# Designing a minibinder against a Vibrio DUF3024 protein

The target was a DUF3024 domain-containing protein from Vibrio. Its binding site combined several strands with neighbouring loops, including the C-terminal stretch of the chain.

Target sequence: MSISEIEQYRLEKAVRALCCSRNQNTPVEQGKLQYEIYTGGVIFSELDFLLDSSHCNSDNPIAKLEYDKRDEHWMLYVAQHDPEEPGVQTWLPYPNLSKQETFDPLLEILEEDPQHMFW

Starting design, a helical minibinder of 72 residues: SEEFEEAKELWRPMIKRWLSKKPEEVALKLLRKKENGAPPEALEFMVELYKELSKNKEEFLRIYNKIFKELQ

Nothing was tested at the bench, and all structures and effects on binding were computed predictions. Each candidate carried one replacement and was compared with the parent sequence, the best design up to that point. A replacement was carried forward only if it ranked better.

## Contacts with the target's strands and C-terminal loop

The first candidate, K29H, replaced a lysine in the binder's second helix that formed a salt bridge with target Glu46. Computed binding went down, and the binder could no longer be placed reliably on the target. Histidine is shorter than lysine and mostly uncharged at neutral pH, so it probably could not sustain the salt bridge.

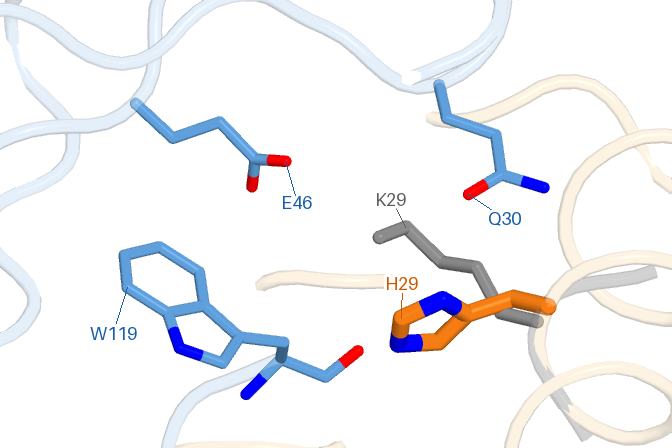
K29H laid onto the parent's pose near target Gln30, Glu46 and Trp119, with the old side chain gray, the new one orange and target residues blue. Each close-up shows one of several predicted models, with close polar atoms joined by dashes; the text counts only contacts that most of the models share.

In the binder's first helix, R17Q replaced an arginine that lay against target Ile62 and hydrogen-bonded to the backbone of target Phe118. The candidate ranked worse, and its binding mode was uncertain. Glutamine can also donate hydrogen bonds, but may have lacked the reach or charge to serve here.

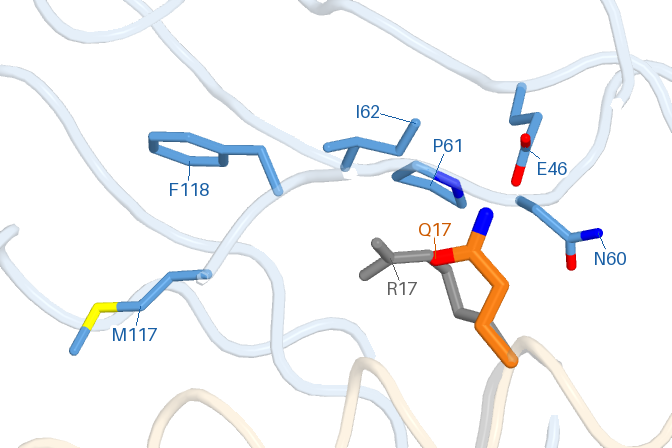
R17Q laid onto the parent's pose beside target Asn60, Ile62 and Phe118.

M46Y put tyrosine in the binder's third helix, where methionine only grazed target His116. Predicted binding was about the same, so methionine stayed. The tyrosine likewise made little contact, suggesting a peripheral position. Elsewhere, binder Met14 gained contact with target Phe118 and Trp119, and binder Arg17 with target Asn60. Binder Lys16 left target Pro83, and binder Lys33 lost its hydrogen bond to the target backbone.

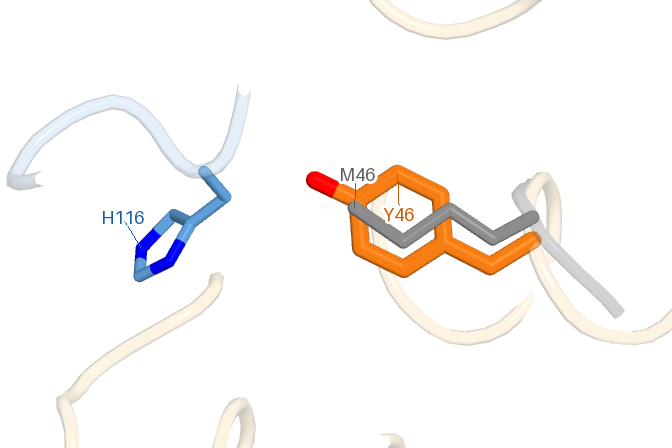
M46Y beside target His116.

K33R altered the binder's second helix, where Lys33 formed a salt bridge with target Asp113, rested against target His116 and hydrogen-bonded to that histidine's backbone. The replacement was predicted to weaken binding and gave no dependable picture of the complex. Since the positive charge was preserved, the size and shape of lysine's tip probably mattered too.

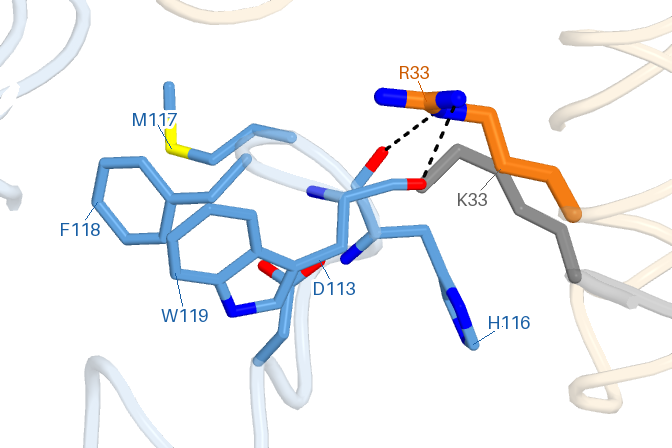
K33R with target Asp113, His116 and Trp119.

K21R made the same exchange in the loop after the binder's first helix, where lysine paired with target Glu46. Computed binding was essentially unchanged, and the parent sequence was kept. Arginine retained that salt bridge, added another to target Asp48 and hydrogen-bonded to the backbone of target Gln30. The cost of ordering the side chain and stripping away water may have offset these additions.

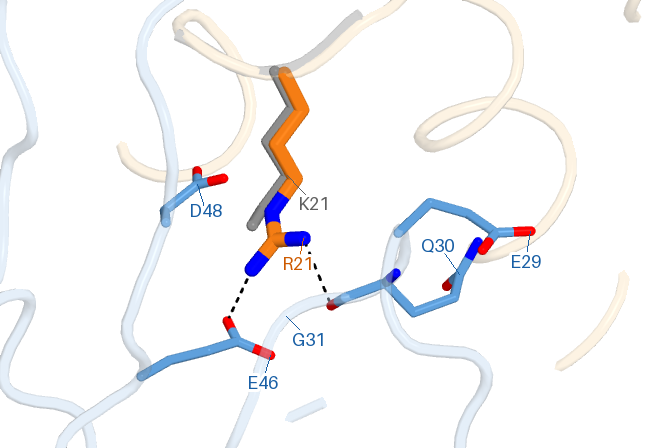
K21R with target Gln30, Glu46 and Asp48.

W11Y replaced a tryptophan in the binder's first helix that touched target Met117 and hydrogen-bonded to the backbone of target Gln115 and His116. The candidate ranked about level with the parent sequence and was not kept. Tyrosine leaned on target His116 without those hydrogen bonds. Binder Leu10 also lost contact with target Val78 and Leu92, as did binder Lys16 with target Pro83. The contacts did not explain why these losses were tolerated.

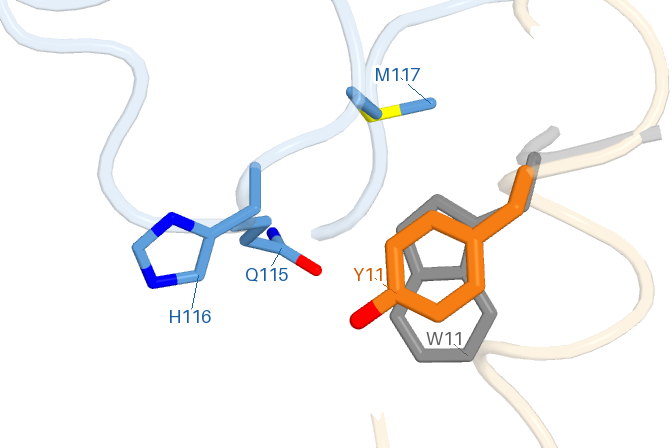
W11Y with target Gln115, His116 and Met117.

## Around target Ile62 and His116

R17H exchanged binder Arg17, which spanned target Ile62 and the Phe118 backbone, for histidine. Predicted binding was weaker, with no trustworthy placement of the binder. A short, largely neutral ring probably could not cover the same distance.

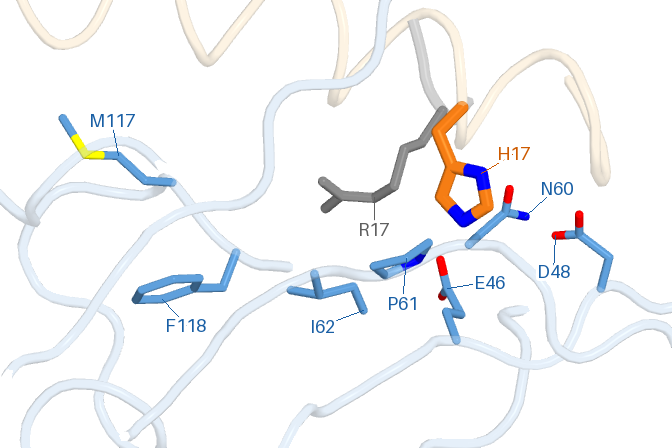
R17H laid onto the parent's pose near target Asn60, Ile62 and Phe118.

P39Q replaced a proline in a binder loop that only brushed target His116. This candidate was predicted to bind more weakly, and its interface was unresolved. So slight a contact did not account for the result, although proline's rigidity may have helped to shape the loop.

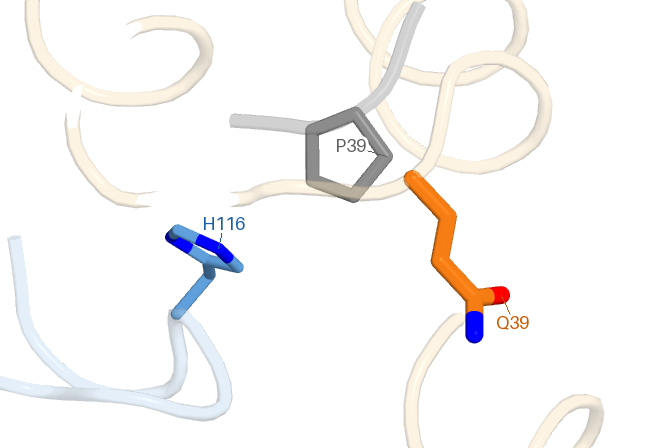
P39Q near target His116.

R17A cut binder Arg17 back to a methyl group, removing the atoms that met target Ile62 and Phe118. Computed binding went down, and the arrangement of the two proteins was left in doubt. Alanine presumably supplied neither the nonpolar contact of arginine's stem nor the hydrogen bonding of its tip.

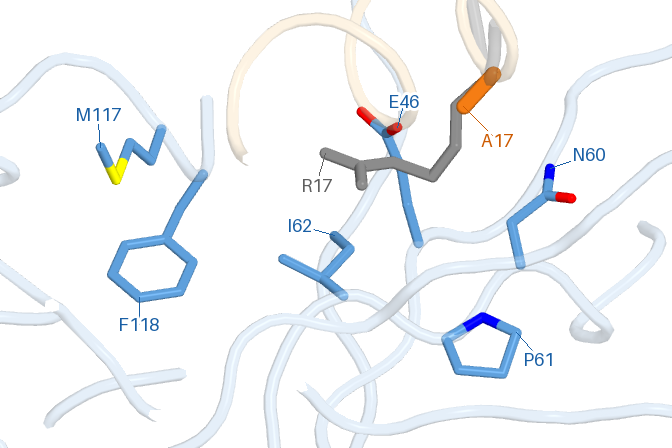
R17A laid onto the parent's pose with target Ile62, Met117 and Phe118.

K33L put leucine in place of the binder lysine that engaged target Asp113 and His116. It ranked far worse and yielded no reliable complex. Leucine can form neither a salt bridge nor a side-chain hydrogen bond, which may explain why it fared worse than arginine had.

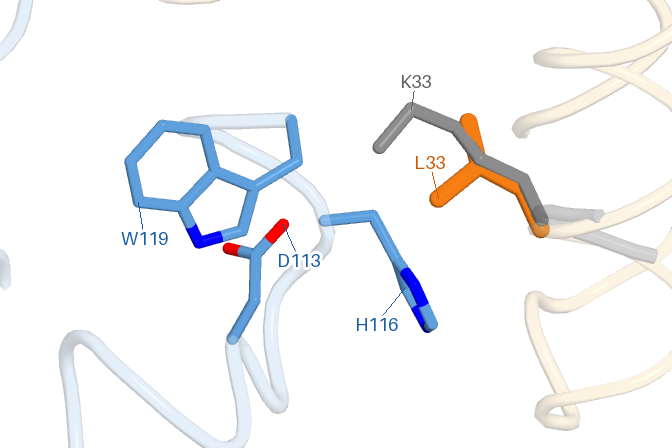
K33L laid onto the parent's pose beside target Asp113, His116 and Trp119.

M14A shortened a methionine in the binder's first helix that sat against target Met117. The replacement was predicted to weaken binding. New contacts could not be assigned with confidence, but alanine likely left a gap in the hydrophobic packing against the target's C-terminal loop.

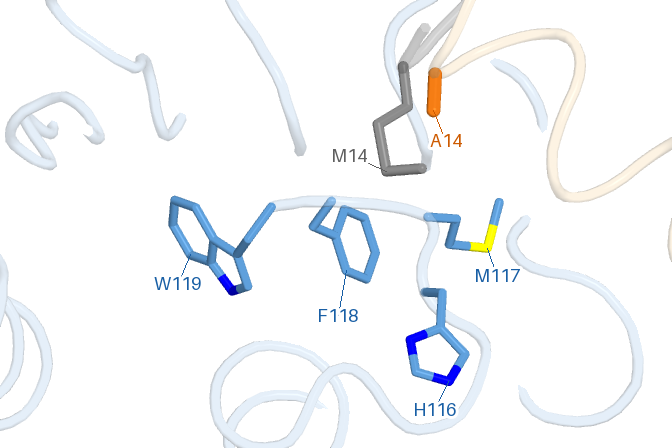
M14A with target His116, Met117, Phe118 and Trp119.

With K33V, valine took over the binder position facing target Asp113 and His116. Predicted binding was far weaker, and the binder's position was uncertain. As with leucine, loss of the charged tip was the likely cause, perhaps compounded by valine's low preference for helices.

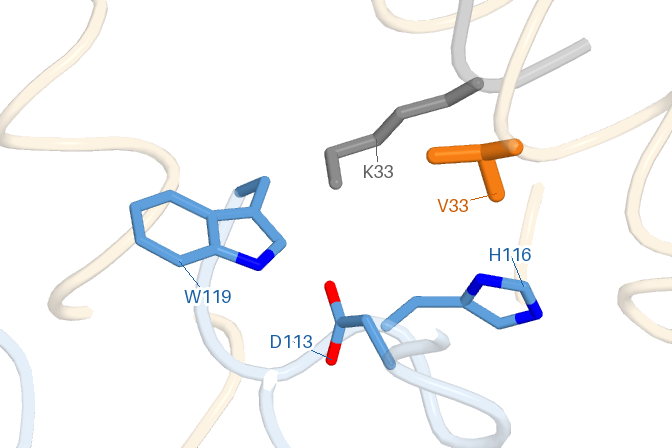
K33V beside target Asp113, His116 and Trp119.

A38S added a hydroxyl to an alanine in a binder loop that nestled against target His116. The candidate ranked worse, without a well-defined binding mode. The spot may have been too snug for the extra atom, or offered it no hydrogen-bonding partner.

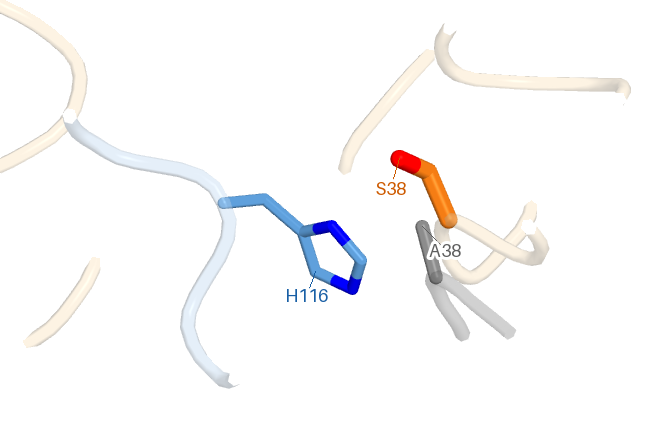
A38S next to target His116.

## The binder's first helix and the strands beside it

L10Y replaced a leucine in the binder's first helix that lay on a hydrophobic patch of target Val78, Leu92, Pro95 and Met117. The candidate was predicted to bind far more tightly and became the parent sequence. Tyrosine kept those contacts and added a hydrogen bond to the backbone of target Pro93. Its ring probably covered the patch well while its hydroxyl anchored it at the edge. Elsewhere, binder Met14 gained contact with target Phe118 and Trp119, binder Arg17 reached target Asn60, and binder Lys33 lost its hydrogen bond to target His116. Those shifts had also accompanied M46Y without benefit, which pointed to the tyrosine's own contacts as the source of the gain.

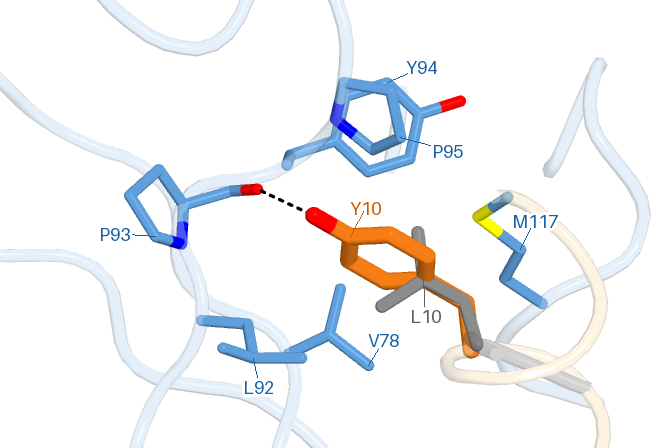
L10Y among target Val78, Leu92, Pro93, Pro95 and Met117.

On this new parent sequence, R17K replaced the binder arginine that touched target Asn60 and Ile62 and hydrogen-bonded to the Phe118 backbone. Computed binding went down sharply, and no convincing docked arrangement emerged. Positive charge alone was apparently insufficient. Together with glutamine, histidine and alanine, lysine suggested that the position depended on arginine's length and its broad, hydrogen-bonding guanidinium group.

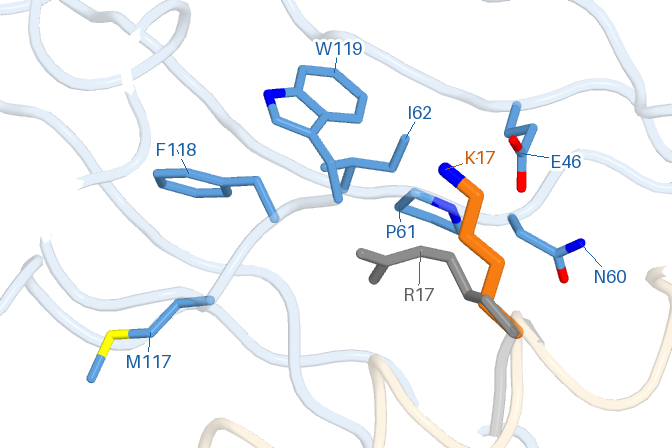
R17K laid onto the parent's pose near target Asn60, Ile62 and Phe118.

E9P introduced proline into the binder's first helix, where glutamate hydrogen-bonded to target Gln80 through both backbone and side chain. Predicted binding hardly moved, and glutamate was retained. Proline made only glancing contact with target Gln80 and Leu92, so the lost hydrogen bonds probably had little net value.

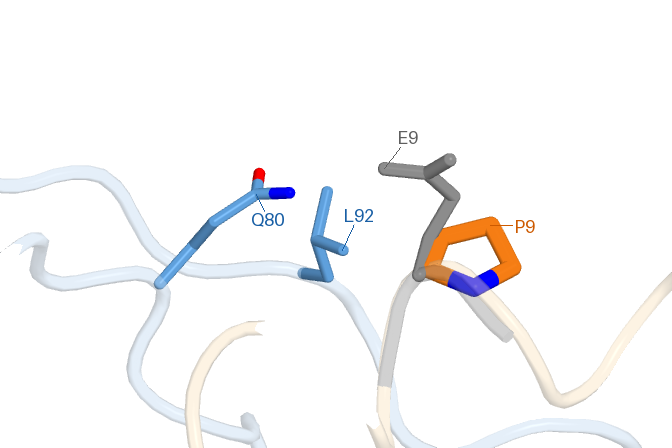
E9P with target Gln80 and Leu92.

P13A replaced a proline within the binder's first helix that, in the parent sequence, rested on target Ala79. The replacement was predicted to strengthen binding greatly and was carried forward. Alanine settled against target Gln80, and binder Glu9 met target Leu92. Binder Arg17 gained a hydrogen bond to the backbone of target Ala79 and traded its packing against target Asn60 for a hydrogen bond through its own backbone. Binder Met14 lost contact with target Phe118 and Trp119. Proline interrupts a helix's internal hydrogen bonds, so alanine may have allowed a more regular helix that sat better against the strands.

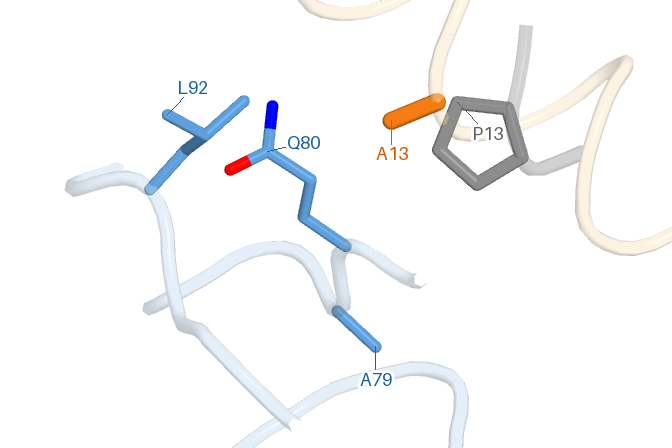
P13A with target Ala79, Gln80 and Leu92.

## The interface as a whole

The best design combined L10Y and P13A. It ranked far better than the starting design, and its interface was predicted with confidence.

Final sequence: SEEFEEAKEYWRAMIKRWLSKKPEEVALKLLRKKENGAPPEALEFMVELYKELSKNKEEFLRIYNKIFKELQ

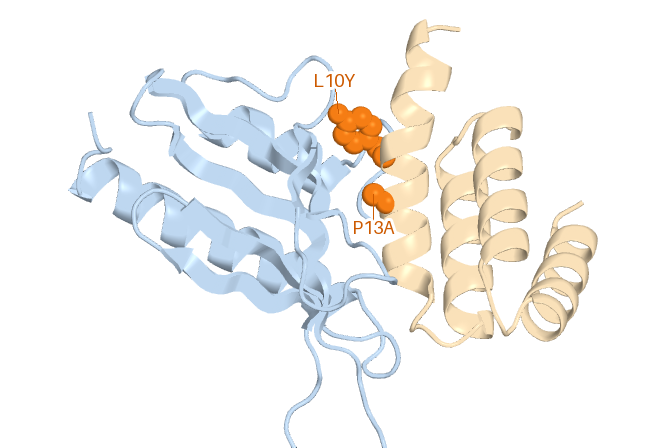
The final complex, with the target pale blue, the binder pale orange and the side chains changed by L10Y and P13A as orange spheres.

The predictions favored a binder anchored by its first helix. Binder position 10 did better with tyrosine, which covered the hydrophobic patch around target Val78 and Leu92 and bonded to the Pro93 backbone. Position 13 preferred helix-friendly alanine to proline, and position 14 preferred the long, nonpolar methionine to alanine against target Met117. At position 17, arginine outranked every alternative tried, and in the final design it bonded to the target backbone at Ala79, Met117 and Phe118.

On the binder's second helix, the predictions favored Lys29 opposite target Glu46 and Lys33 opposite target Asp113, with binder Ala38 and Pro39 preserved in the loop near target His116. Binder positions 9, 11, 21 and 46 each tolerated the one replacement tried, without gain. The changes most clearly to avoid were hydrophobic side chains at binder position 33 and lysine at position 17, and at neither position were lysine and arginine predicted to be interchangeable.